Q: What is the target?

A: It is a GNAT family N-acetyltransferase from Paenibacillus, possibly just one domain of the protein. The binder is an antibody Fv with a heavy and a light chain.

Q: The starting sequences are these.

Target: MKIAFEIKVPEAEAFFGLMNEAADANARYEALLSAGPNVIAAYDGEKLVGVGAGGDVTVHPAYLRRDIEHNMKKLVRW

Starting antibody: VH: EVQLQQSGAELVKPGASVKLSCTASGFNITNDQIHWVKQRPEQGLEWIGRIVLKTGTTRYDPKFQGKATITADTSSNSAYLQVSSLTSEDTAVYYCARLDINLLAMDYWGQGTSVTVSS VL: DIQMTQTTSSLSASLGDRVTISCRASQDVDYDVNWYQQKPDGTVKLLIYYTSKLFSGVPSRFSGSGSGTDYSLTISNLEQEDVATYFCQQDSEPPLTFGGGTKLEIK

Co-folded model of the target and the binder:
Amino acid sequence: MKIAFEIKVPEAEAFFGLMNEAADANARYEALLSAGPNVIAAYDGEKLVGVGAGGDVTVHPAYLRRDIEHNMKKLVRW
Amino acid sequence: EVQLQQSGAELVKPGASVKLSCTASGFNITNDQIHWVKQRPEQGLEWIGRIVLKTGTTRYDPKFQGKATITADTSSNSAYLQVSSLTSEDTAVYYCARLDINLLAMDYWGQGTSVTVSS
Amino acid sequence: DIQMTQTTSSLSASLGDRVTISCRASQDVDYDVNWYQQKPDGTVKLLIYYTSKLFSGVPSRFSGSGSGTDYSLTISNLEQEDVATYFCQQDSEPPLTFGGGTKLEIK
Repeated sequence: MKIAFEIKVPEAEAFFGLMNEAADANARYEALLSAGPNVIAAYDGEKLVGVGAGGDVTVHPAYLRRDIEHNMKKLVRW
Repeated sequence: EVQLQQSGAELVKPGASVKLSCTASGFNITNDQIHWVKQRPEQGLEWIGRIVLKTGTTRYDPKFQGKATITADTSSNSAYLQVSSLTSEDTAVYYCARLDINLLAMDYWGQGTSVTVSS
Repeated sequence: DIQMTQTTSSLSASLGDRVTISCRASQDVDYDVNWYQQKPDGTVKLLIYYTSKLFSGVPSRFSGSGSGTDYSLTISNLEQEDVATYFCQQDSEPPLTFGGGTKLEIK
């Protein structure tokens, strides 16, 4: 299983799928759109499993591995 | 295969500027970064900053803000480092290096460009 | 800024030896340490990343270890081609910083 990191704002459907109906999901997506080139997305194939910007990182519950969150935090800080 | 070819040695006068080039091949332009590193004679390595080729966004060590400018030209698969207001402290070898965003390390380095600032 | 310190600036060893080069960070870098080799001609290569991961094509006689603030590079069965200066580097937080280097010579 290989996780790919990309510098992109993920597609809305993928993001809202990752958020699993969290109450603040819309506000967080608007923040990602504002962050633009500073957004890191993590994918398992086509599945969005992580997203981060500005020090905030969200990882899919089934993918809560230290290396995914750790690497995303580094990339958003750079 | 990733390869980085840097421009040739420069002999320049104090107060001038110099623009160094780094041309890449074998590069995933979507996610790759080019980093610039300075090495003064008999000294260690200093990170200057980096550019993301896809977006043109840059980050710098605050010590190099205003001194160094990193740019890229995706059509020529190249990145550039401009060093301005040259002094003897800018005499150094300047390296470019590729950072693989999925490895998170500078895995391929150019050969270095020697810049000598001499009055 | 995180300071990386390589206390040993120069090291002499014999062919076949095992040598260990130390690197200390001014704060916990949580395994975010890479090691580079610079040959006398100036050529720079990645050896080890994320403390202990061997970069593709690097001989297995190179290994890395450490945690927290203390990290090391080990070269076993020293060969003539290992004559170089070795740098540690942290990438935990910007600016990215390097140790001062350890020059390895064969006596």

Where is the site?

A: It spans a target strand from A4 to I7, a loop at P37 and N38, and a helical stretch including H70, K74 and L75 that leads to the final residue, W78. Numbering runs sequentially along each chain. Antibody residues are marked heavy or light, and unmarked residues belong to the target. All structures and binding effects here are computed, with no experimental measurement behind them.

Q: What does heavy Q33F, in CDR-H1, do?

A: It is predicted to improve binding. The glutamine only grazes W78, whereas phenylalanine rests against both I7 and W78. An aromatic ring probably suits these hydrophobic neighbors better than a polar amide does. This variant becomes the current lead.

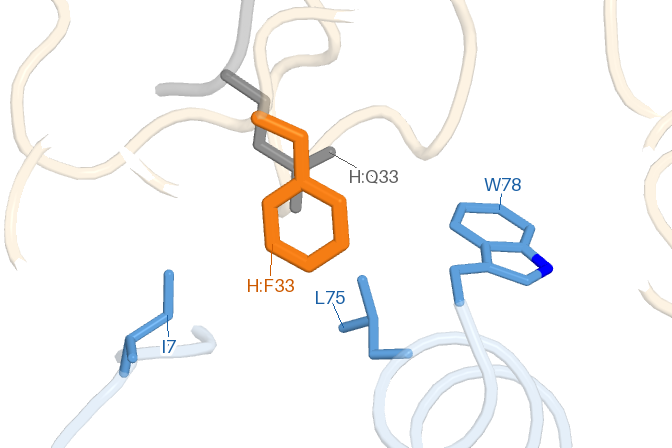
Heavy Q33F near I7, L75 and W78, with the old side chain gray, the new one orange and target residues blue. The close-ups each come from a single predicted structure, whose polar contacts are dashed; the text goes by what most predictions agree on, which may be fewer bonds.

Q: How about heavy N102M in CDR-H3 with light D30Q in CDR-L1?

A: That variant is expected to be a weaker binder than the current lead. Methionine touches A4 but gives up the asparagine's hydrogen bond to the F5 backbone. Neutral glutamine loses the aspartate's salt bridge to R66 and most of its contact with H70. Either loss could matter, and neither mutation is kept.

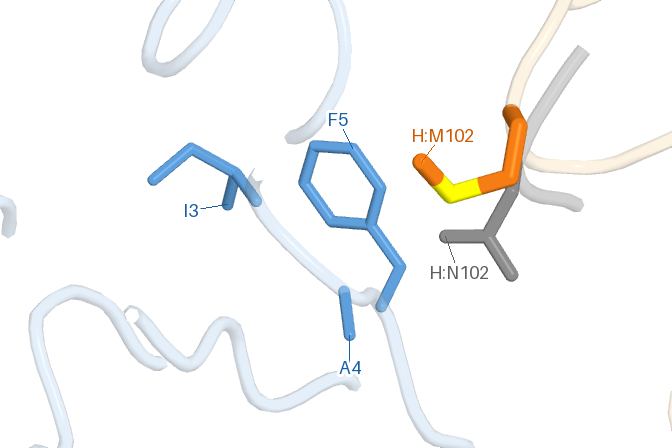
Heavy N102M beside I3, A4 and F5.

Q: And heavy N31Y/T55L, in CDR-H1 and CDR-H2?

A: The pair is predicted to impair binding. Both larger side chains lie against I7, and leucine keeps the threonine's contact with P37. However, heavy F33 loses I7, and heavy K54 loses its hydrogen bond to that residue's backbone. The added bulk may displace existing partners, so the lead stands.

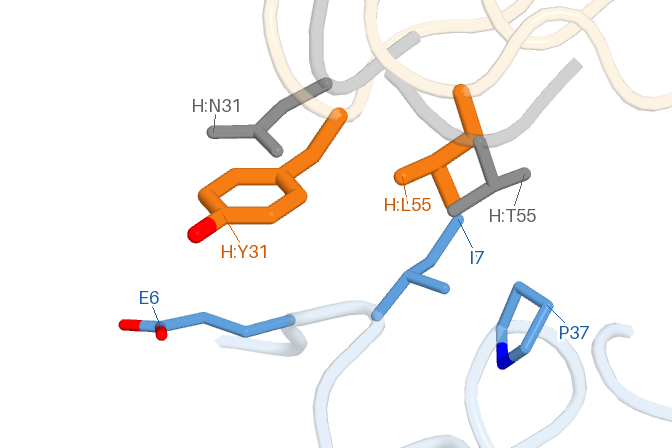
Heavy T55L and N31Y with E6, I7 and P37.

Q: What happens with light Y50N/S92L, in CDR-L2 and CDR-L3?

A: This variant is predicted to bind better and becomes the current lead. Light position 50 is marginal with either residue, and light 92 hydrogen-bonds to R77 through its backbone both before and after. Light L96 even loses contact with W78, so the contacts do not explain the gain.

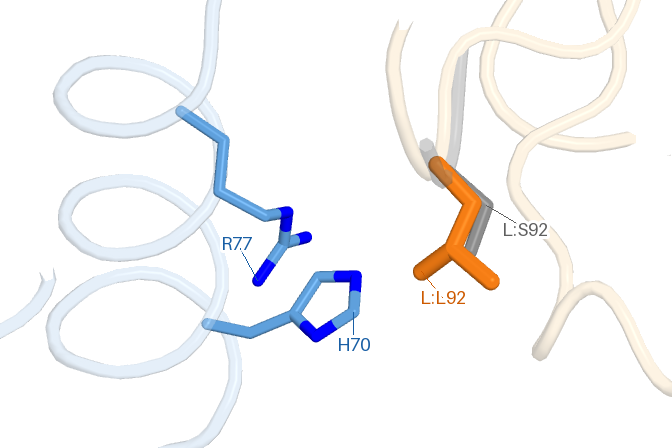
Light S92L with H70 and R77.

Q: What about heavy L53P/T55S, both in CDR-H2?

A: A stronger binder is expected, and both mutations carry forward. Serine keeps the contact with P37 and adds a hydrogen bond to N38. Heavy T57 trades P37 for a bond to N38, while heavy K54 settles against I7 and P37. Heavy 53 has no lasting target contact either way, though proline may help shape the loop. Their separate contributions are unknown.

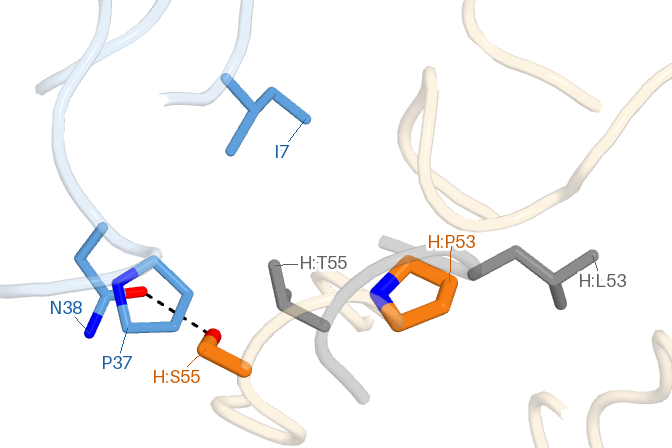
Heavy T55S and L53P near I7, P37 and N38.

Q: How does heavy I101M, in CDR-H3, fare?

A: It is predicted to bind worse than the current lead and is dropped. Isoleucine contacts F5, E6, I7 and L75, and methionine keeps all but E6. Nearby, heavy N102 and L104 lose packing against F5. The branched, less flexible isoleucine may hold this loop in a better fit.

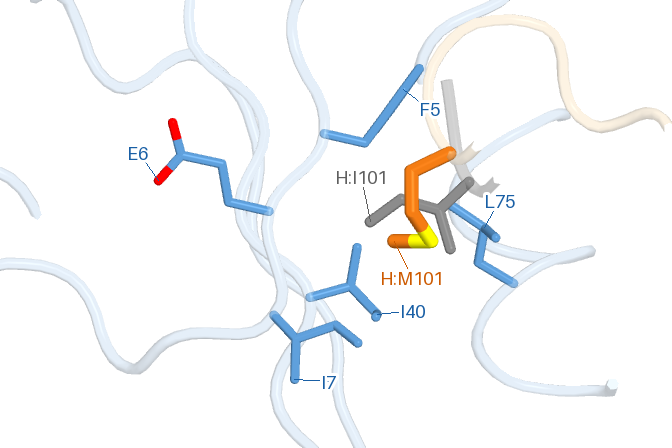
Heavy I101M among F5, E6, I7, I40 and L75.

Q: And the charge reversal light E93R, in CDR-L3?

A: Predicted binding is essentially unchanged, so the lead stays. Glutamate hardly reaches R77, and arginine puts a like charge close to it. Any repulsion seems to cost little at this peripheral position.

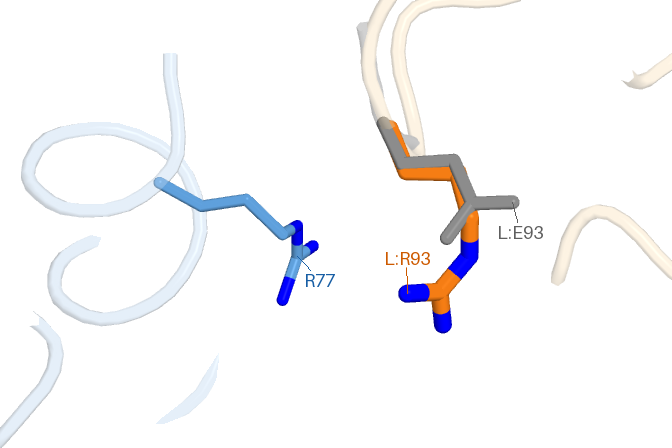
Light E93R next to R77.

Q: What comes of heavy F33E/S55F?

A: Together they are predicted to impair binding, and both are discarded. In the current lead, heavy F33 nestles against I7, L75 and W78, but glutamate merely brushes the last two and brings charge to a hydrophobic patch. Phenylalanine at heavy 55 reaches I7, N38 and V39, but forfeits the P37 contact and the hydrogen bond to N38.

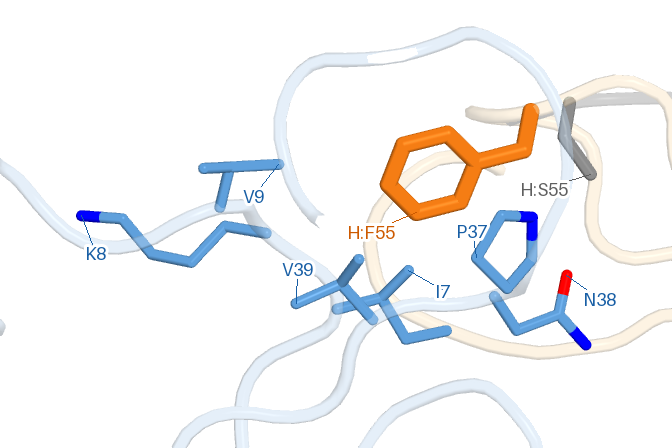
Heavy S55F with I7, K8, V9, P37, N38 and V39.

Q: What of heavy V52A/L99I, in CDR-H2 and CDR-H3, with light D32E in CDR-L1?

A: This is expected to be a much weaker binder, and it is set aside. Alanine loses the valine's contact with I7. Isoleucine still meets W78, and glutamate keeps the aspartate's hydrogen bond to H70 and salt bridge to K74. Heavy L104 slips off F5, but these modest changes do not clearly account for so large a drop.

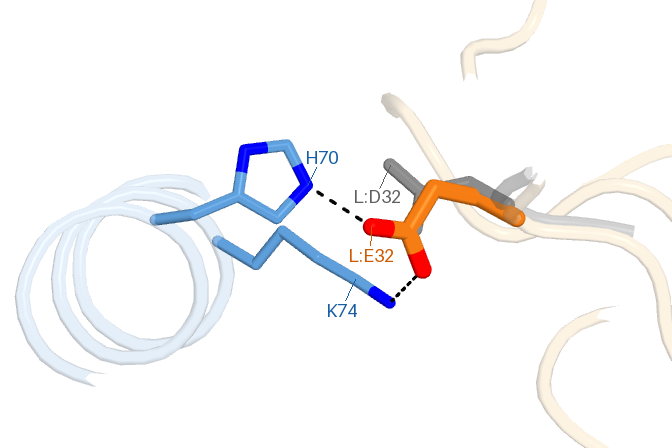
Light D32E beside H70 and K74.

Q: And heavy L99F/I101M?

A: The variant is predicted to bind far worse, leaving the lead in place. Phenylalanine adds L75 to the leucine's contact with W78, but methionine now misses both E6 and I7. Heavy F33 loses L75, and heavy S55 loses its bond to N38. Methionine is already unfavorable alone, and the ring may add crowding.

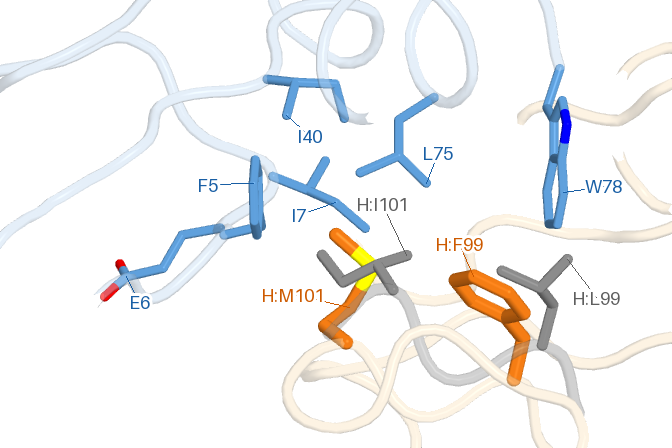
Heavy I101M and L99F among F5, E6, I7, I40, L75 and W78.

Q: What does heavy N31Y/F33S do?

A: It is predicted to impair binding severely and is not kept. Tyrosine only skims I7, as the asparagine does in the current lead. Serine loses the ring's contacts with I7, L75 and W78, probably leaving a gap. The hydrogen bonds from heavy K54 and S55 also disappear.

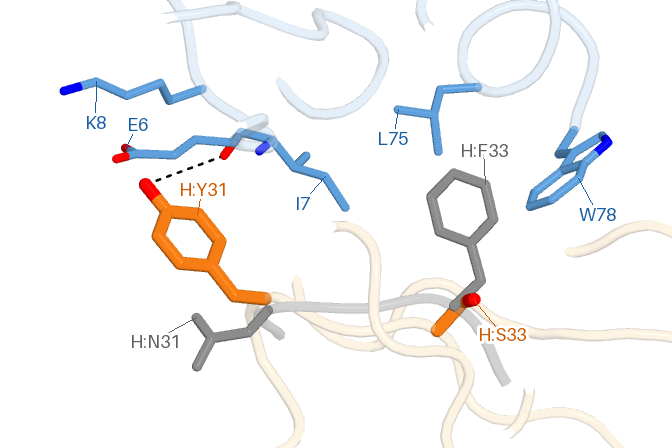
Heavy F33S and N31Y near E6, I7, K8, L75 and W78.

Q: How about heavy V52Y/I101V?

A: A far weaker binder is expected, so the lead holds. Tyrosine still touches I7, but heavy K54 loses both I7 and P37. The shorter valine at heavy 101 retains only F5, letting go of E6, I7 and L75. Excess bulk at one position and too little at the other are both plausible causes.

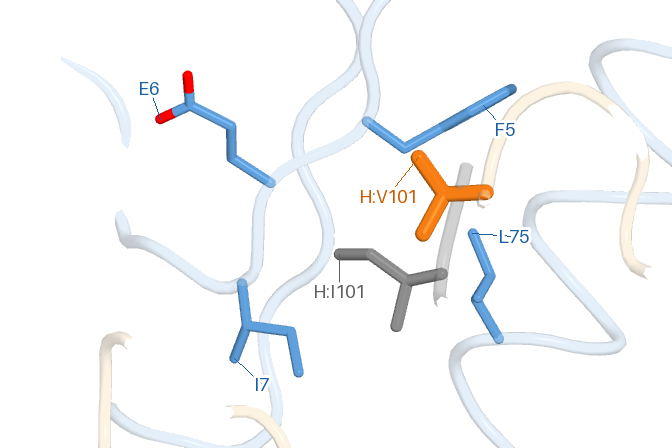
Heavy I101V with F5, E6, I7 and L75.

Q: What about heavy V52I with light P94L/L96F in CDR-L3?

A: This combination is predicted to improve binding and becomes the current lead. Light 94 switches from R77 to W78, and the ring at light 96 makes firm contact with W78 where leucine scarcely reaches it. Heavy I52 has only glancing contacts with I7, P37 and N38, replacing the valine's firmer hold on I7. Light Y31 and D32 also engage R66. Enclosing the tryptophan may help, though no mutation is isolated.

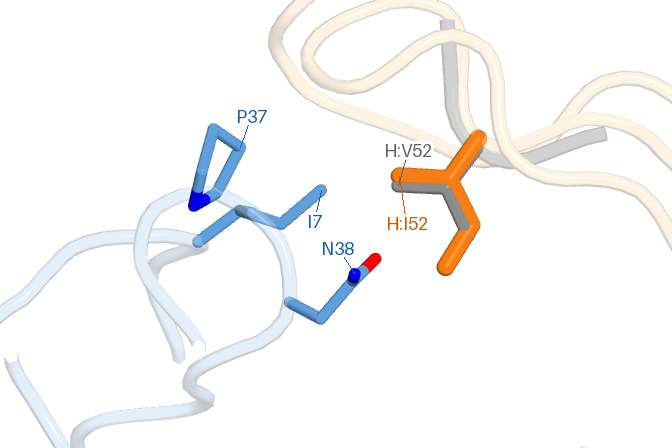
Heavy V52I near I7, P37 and N38.

Q: And heavy N102E with light N50Y?

A: That variant is predicted to bind much worse and is dropped. Glutamate loses the asparagine's packing and backbone hydrogen bond at F5, and only grazes A4. Unlike an amide, its carboxylate cannot donate a hydrogen bond. The restored light tyrosine exchanges a faint contact with R66 for one with H70, while light D30 and Y31 lose interactions with R66.

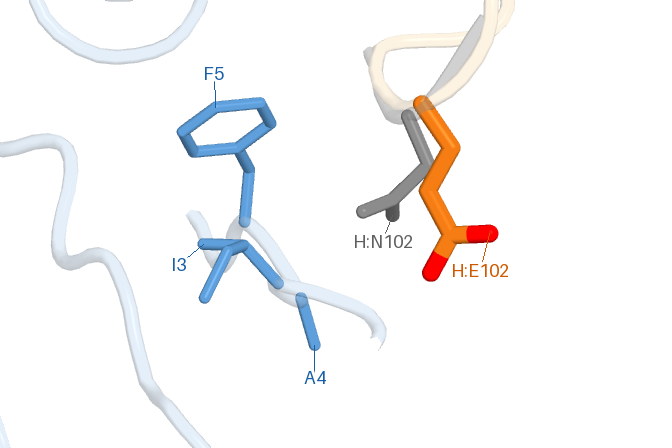
Heavy N102E beside I3, A4 and F5.

Q: What happens with light D32Q/D91S, in CDR-L1 and CDR-L3?

A: Binding is predicted to be worse, and the aspartates stay. Both form salt bridges with K74, and light D32 also pairs with R66 and hydrogen-bonds to H70. Glutamine holds only K74, through packing and a hydrogen bond, while serine keeps only the W78 interactions. This basic stretch of helix appears to prefer acidic partners.

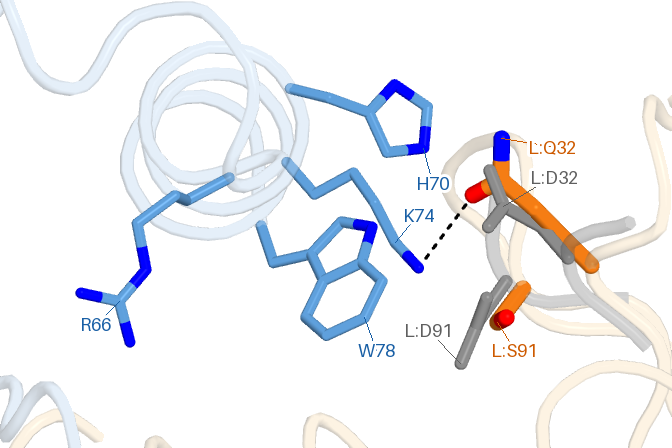
Light D32Q and D91S with R66, H70, K74 and W78.

Q: How does heavy R50T, in CDR-H2, compare?

A: It is expected to be a weaker binder than the current lead, which stands. Arginine hydrogen-bonds to the W78 backbone, whereas threonine makes no lasting target contact, probably because it is too short. Heavy F33 also loses I7.

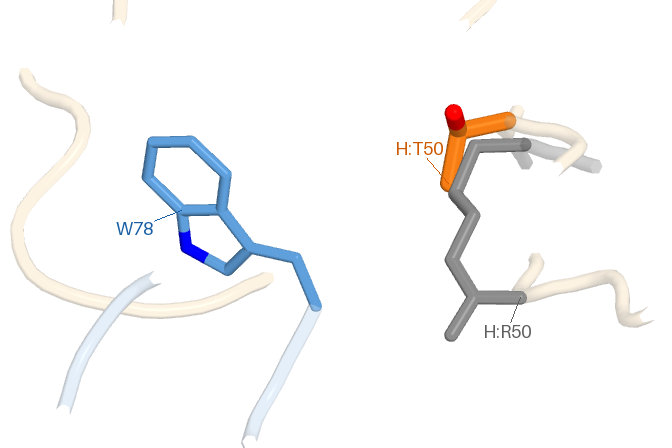
Heavy R50T near W78.

Q: And heavy N102Y?

A: This mutation is predicted to impair binding greatly and is not kept. Tyrosine hydrogen-bonds to K2 and lies against K2 and A4, but abandons F5. As with methionine and glutamate, new contacts do not seem to replace the asparagine's bond to the strand backbone, and here the substitution acts alone.

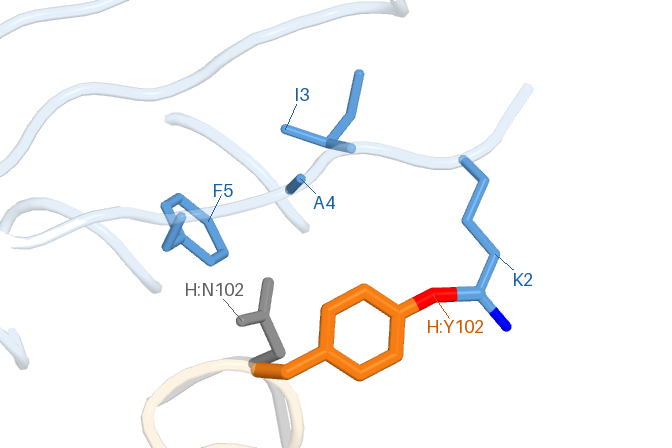
Heavy N102Y with K2, I3, A4 and F5.

Q: Which design is best overall?

A: It carries heavy Q33F/V52I/L53P/T55S and light Y50N/S92L/P94L/L96F. It is predicted to bind far better than the starting antibody, with a confidently modelled interface.

Its sequence is: VH: EVQLQQSGAELVKPGASVKLSCTASGFNITNDFIHWVKQRPEQGLEWIGRIIPKSGTTRYDPKFQGKATITADTSSNSAYLQVSSLTSEDTAVYYCARLDINLLAMDYWGQGTSVTVSS VL: DIQMTQTTSSLSASLGDRVTISCRASQDVDYDVNWYQQKPDGTVKLLIYNTSKLFSGVPSRFSGSGSGTDYSLTISNLEQEDVATYFCQQDLELPFTFGGGTKLEIK

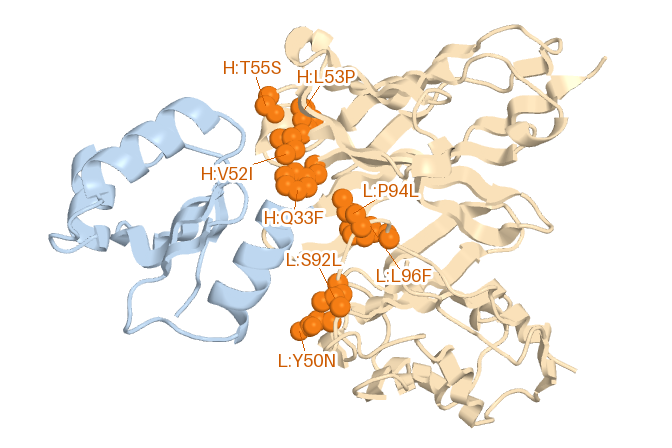
The final complex, with the target pale blue, the binder pale orange and side chains that differ from the start as orange spheres.

Q: What does this target want from a binder?

A: The predictions favor a closely fitted hydrophobic center over F5, I7, L75 and W78, with phenylalanine at heavy 33, isoleucine at heavy 101 and leucines at heavy 99 and 104. Light L94 and F96 extend the cover around W78, although their support comes from a combined variant.

Around that center, they favor polar groups with the right reach. Heavy N102 bonds to the F5 backbone, heavy R50 to the W78 backbone and heavy K54 to the I7 backbone, while small hydroxyl residues at heavy 55 and 57 meet N38. Aspartates at light 30, 32 and 91 complement the positive charges of R66 and K74.

The clearest things to avoid are tyrosine at heavy 102, methionine at heavy 101 and threonine at heavy 50, each predicted to impair binding on its own. Combined variants also argue against small or charged residues at heavy 33, bulky ones at heavy 55 and neutralizing the light-chain aspartates.